Interviewer: What is the target, and where does the binder sit?

Designer: It is alpha-acetolactate decarboxylase from Flavobacteriales. A nanobody is modelled against a helix bearing acidic and hydrophobic side chains, with neighbouring strands and loops.

Interviewer: The target sequence is: MRSLGILAAISLLLSSCSKSINSTEVYPVSAMKKVMMGEDLSQNIKWDTLNKDFLFAVAPLGRIEGEVTIIDGEMFVSSVGEDQAVIINNSWDITSPFAVYTFVENWTTYKHNLSISSEDELQEQIELIAEAHGYDLDNDAFAFRLKGHFNQLDYHIISKPKDEQEHNHELHKKAKKHYYLTDVDGELIGFYSRNHEGIFTHKGSYVHVHFVSSNKDHAGHIENLEINAKVEILLPTK

The starting nanobody is: DVQLVESGGGLVQPGGSLRLSCAASESISIINPMAWYRQGPGEQRELVAVIFTEDNTIYADSVKGRFTISRDNAKNMVYLLMSNLRPEDTAVYYCNRSSRGPWGQGTQVTVSS

How do they meet?

Designer: All structures and binding effects here are computed predictions, not laboratory measurements. Numbering is sequential along each chain rather than by an antibody scheme. The binder's V50, F52 and I58, in CDR2, cover target H112, L128, I129 and A132. In CDR3, R97 and R100 form salt bridges with the helix.

Interviewer: What does the substitution N56S do?

Designer: Predicted binding is greatly improved, and this becomes the parent sequence, the best design so far, on which trials build. Serine keeps asparagine's hydrogen bond to target H112, while binder T53 and E54 gain contacts with target N113. The shorter side chain may let CDR2 settle against that strand.

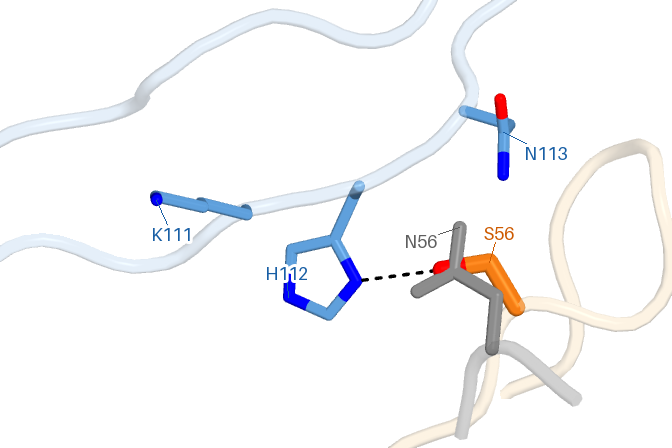
N56S near target K111, H112 and N113, with the old side chain gray, the new one orange and target residues blue. Each close-up shows one of several predicted models, with close polar atoms joined by dashes; the description keeps to bonds found in a majority of the models.

Interviewer: And N32L/R100Y?

Designer: It is a poorer predicted binder and is dropped. Position 32, in CDR1, only grazes the target either way. Y100 trades salt bridges with target E124 and E127 for packing and a hydrogen bond to target D138. This trial alone cannot separate the substitutions.

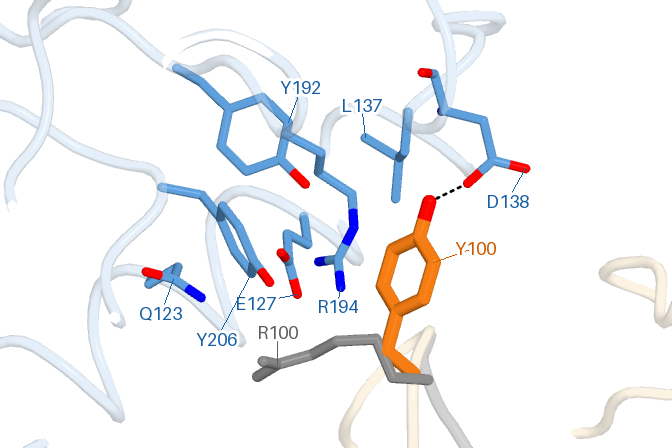
R100Y near target E127, L137, D138 and R194.

Interviewer: What about R100Y alone?

Designer: It is predicted to be advantageous and joins the parent sequence. Arginine pairs with acids but sits near the target's positive R194. Tyrosine lies against target L137, D138 and R194 and hydrogen-bonds to D138, plausibly replacing repulsion with a fitted ring. That points to N32L as the earlier liability.

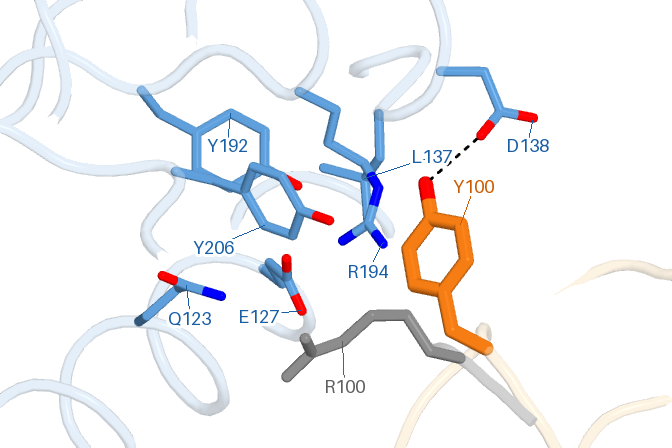
R100Y alone, with target L137, D138, Y192 and R194.

Interviewer: How does F52L/Y100R fare?

Designer: It is expected to be a weaker binder. Leucine touches the same target residues as phenylalanine: H112, L114, Q125 and I129. Arginine returns beside target R194, which could account for the loss, so leucine's own effect is unclear.

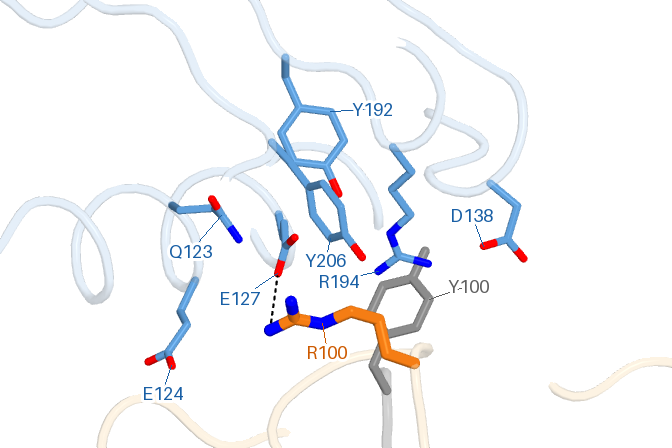
Y100R near target E127, R194 and Y206.

Interviewer: What happens with G101E in CDR3?

Designer: Predicted binding is reduced. Glycine has no lasting target contact, whereas glutamate brings a negative charge near target E124, probably causing repulsion.

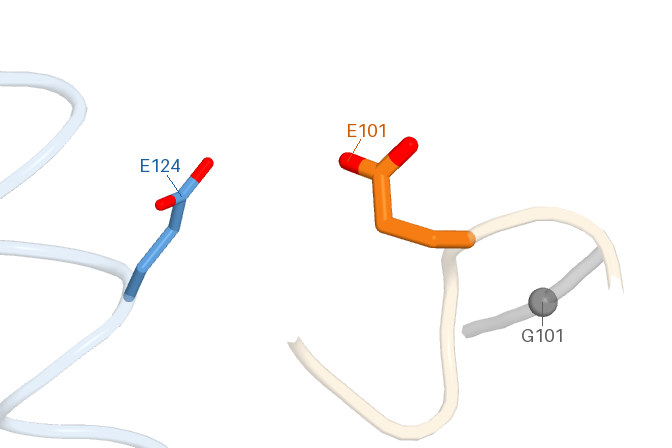
G101E beside target E124.

Interviewer: And Y100M?

Designer: It is far inferior by the score. Methionine rests against target R194 and Y206 but loses tyrosine's contacts with target L137 and D138. Removing the positive charge seems insufficient; the ring and hydroxyl probably matter too.

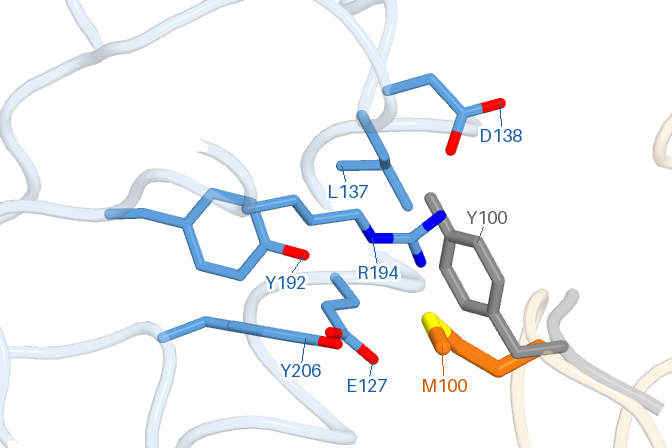
Y100M near target L137, D138, R194 and Y206.

Interviewer: What comes of P33Y/E54Q?

Designer: The pair is predicted to be severely damaging, and the binder cannot be placed reliably. In the parent sequence, P33 nestles against target Q125 and L128, and E54 against target N113. Tyrosine might crowd the helix, but neither substitution is isolated.

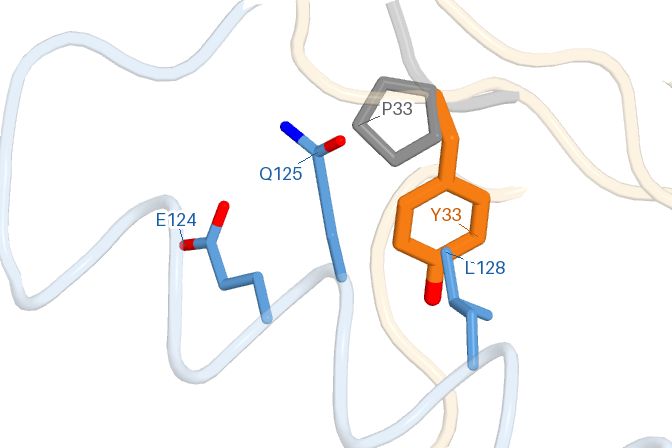
P33Y laid onto the earlier design's pose, with target E124, Q125 and L128.

Interviewer: And N32Y/E54Q?

Designer: It is a much poorer predicted binder. Y32 loses asparagine's faint contacts. Q54 stays against target N113 and adds a hydrogen bond to target N228, but binder Y100 lets go of target L137 and D138. That distant loss may outweigh the new bond.

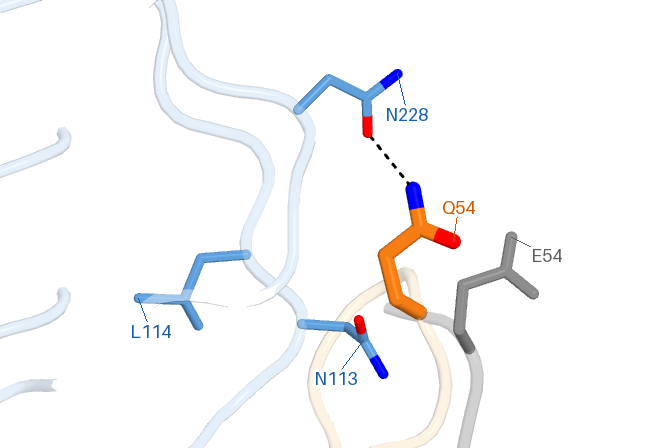
E54Q with target N113, L114 and N228.

Interviewer: What about F52Y/T53Y?

Designer: Predicted binding is sharply reduced, with no dependable arrangement of the complex. F52 normally meets target L114 and I129, where a hydroxyl could be awkward to bury, and T53 pairs its backbone with target N113. Either substitution could be responsible.

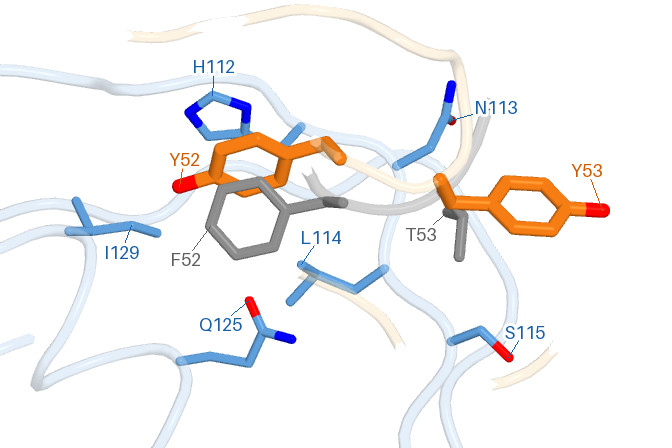
F52Y/T53Y with target N113, L114, S115 and I129.

Interviewer: How does E54K/Y100R compare?

Designer: Predicted binding is essentially unchanged, so the parent sequence stays. Lysine, like glutamate, leans on target N113. Arginine regains its salt bridges and its proximity to target R194. Since arginine alone is less favorable than tyrosine, lysine may compensate, though its contacts do not show how.

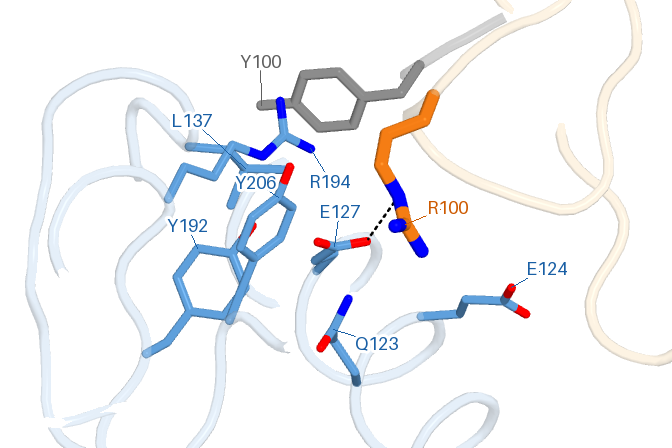
Y100R with target E124, E127 and R194.

Interviewer: And T53Y/S56Y?

Designer: It is expected to be a much weaker binder. Y53 touches target N113 without threonine's backbone hydrogen bond, and Y56 loses serine's bonds to target H112 and N113. Together, the two rings may push CDR2 off the strand.

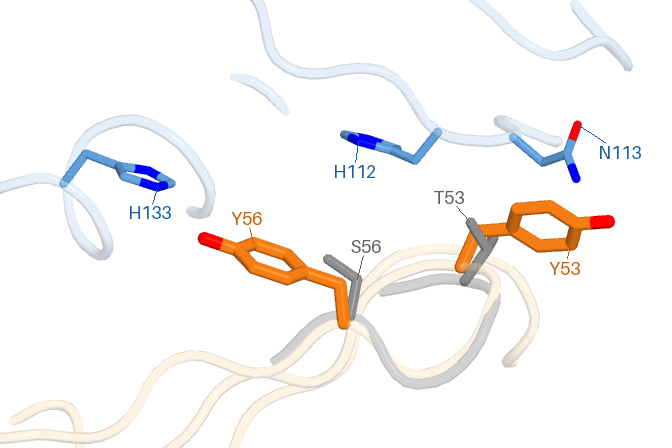
T53Y/S56Y with target H112, N113 and H133, the old binder laid onto the new pose.

Interviewer: What does S98L/Y100R do?

Designer: It is predicted to be highly damaging, and no trustworthy placement emerges. S98 only brushes target L128, so leucine may lack room there, compounding the loss of tyrosine's contacts. That remains conjecture.

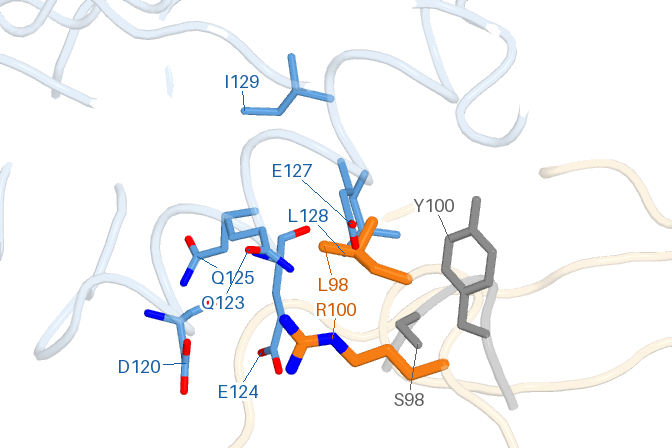
S98L/Y100R laid onto the earlier design's pose, near target E124, E127 and L128.

Interviewer: And I31T/T53F?

Designer: It is a better predicted binder and becomes the parent sequence. Position 31 has no persistent target contact either way. F53 keeps the backbone bond to target N113 and extends threonine's packing from target S115 to N113, L114 and N228. Binder Y37 also gains a hydrogen bond to target E131. Broader packing is a plausible cause, although the substitutions are not tested separately.

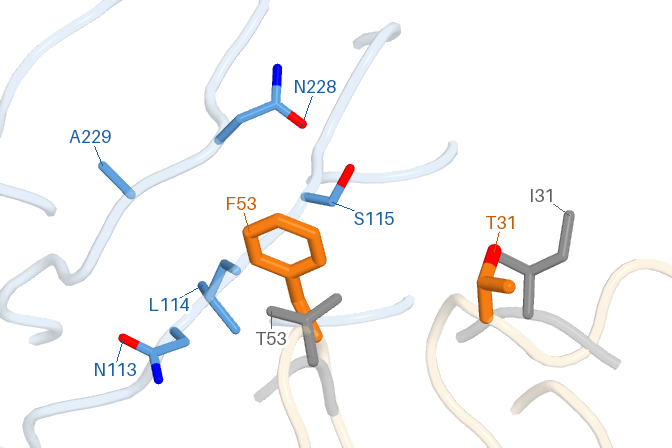
I31T/T53F with target N113, L114, S115 and N228.

Interviewer: What about T57W?

Designer: It is predicted to be tolerated, with no clear gain, and is not kept. Both side chains merely skim target H112, so the added bulk apparently finds little to grip.

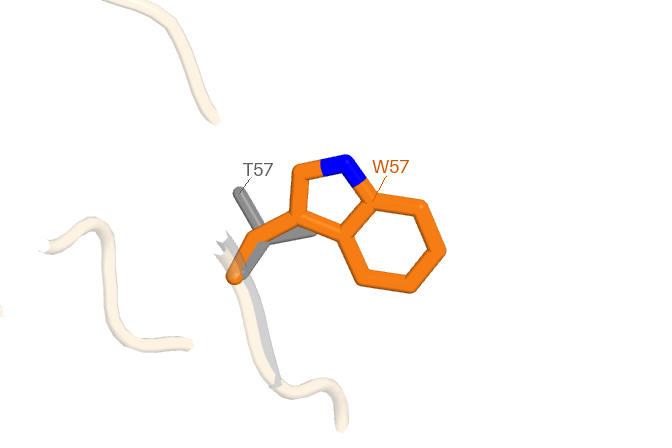
T57W, with no target residue close enough to be drawn.

Interviewer: How does E54D fare?

Designer: Predicted binding is greatly reduced. Aspartate loses the contact with target N113 and the binder shifts, with P33 leaving target Q125 and L128, and F52 leaving target L114. The charge is the same, so reach or loop shape probably matters.

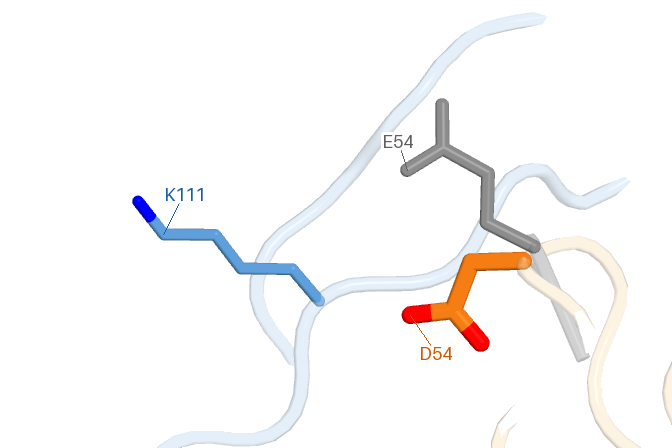
E54D near target K111, the old binder laid onto the new pose.

Interviewer: And R97Y?

Designer: It is inferior by the score and is dropped. In this parent sequence, R97 makes only glancing contact with target L128, as does tyrosine, so the contacts do not explain the loss.

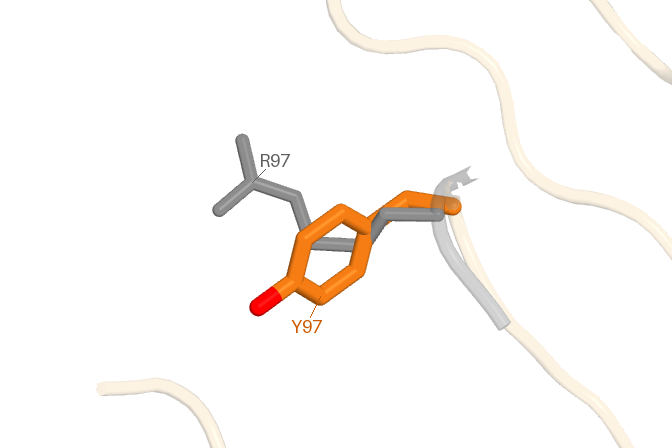
R97Y, with no target residue near enough to be drawn.

Interviewer: Which design is best overall?

Designer: The one carrying I31T/T53F/N56S/R100Y, a far better predicted binder than the start, with a confidently modelled interface. Its sequence is: DVQLVESGGGLVQPGGSLRLSCAASESISITNPMAWYRQGPGEQRELVAVIFFEDSTIYADSVKGRFTISRDNAKNMVYLLMSNLRPEDTAVYYCNRSSYGPWGQGTQVTVSS

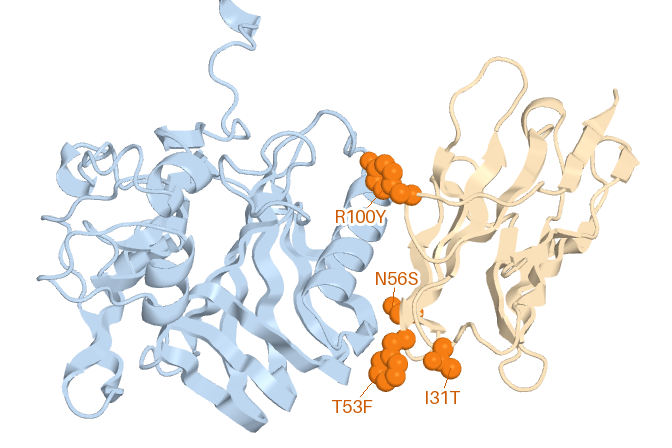
The whole final complex, target pale blue and binder pale orange, with side chains that differ from the start as orange spheres.

Interviewer: What does this target want from a binder?

Designer: The predictions favor hydrophobic cover from binder P33, L47, V50, F52 and I58 over the target helix around L128, I129 and A132, with binder Y37 and S99 hydrogen-bonding to target E131.

Along the target strand from H112 to S115, they favor a close-fitting CDR2: small, polar serine at 56, a long side chain at 54, and phenylalanine at 53, introduced alongside T31, with its backbone bond intact. At binder position 100, they favor tyrosine, whose ring and hydroxyl engage target L137, D138 and R194.

They disfavor shortening binder residue 54 to aspartate, glutamate at 101, methionine at 100 and tyrosine at 97. Combinations that put bulkier residues at 32, 33, 56 or 98 are also predicted to bind less well.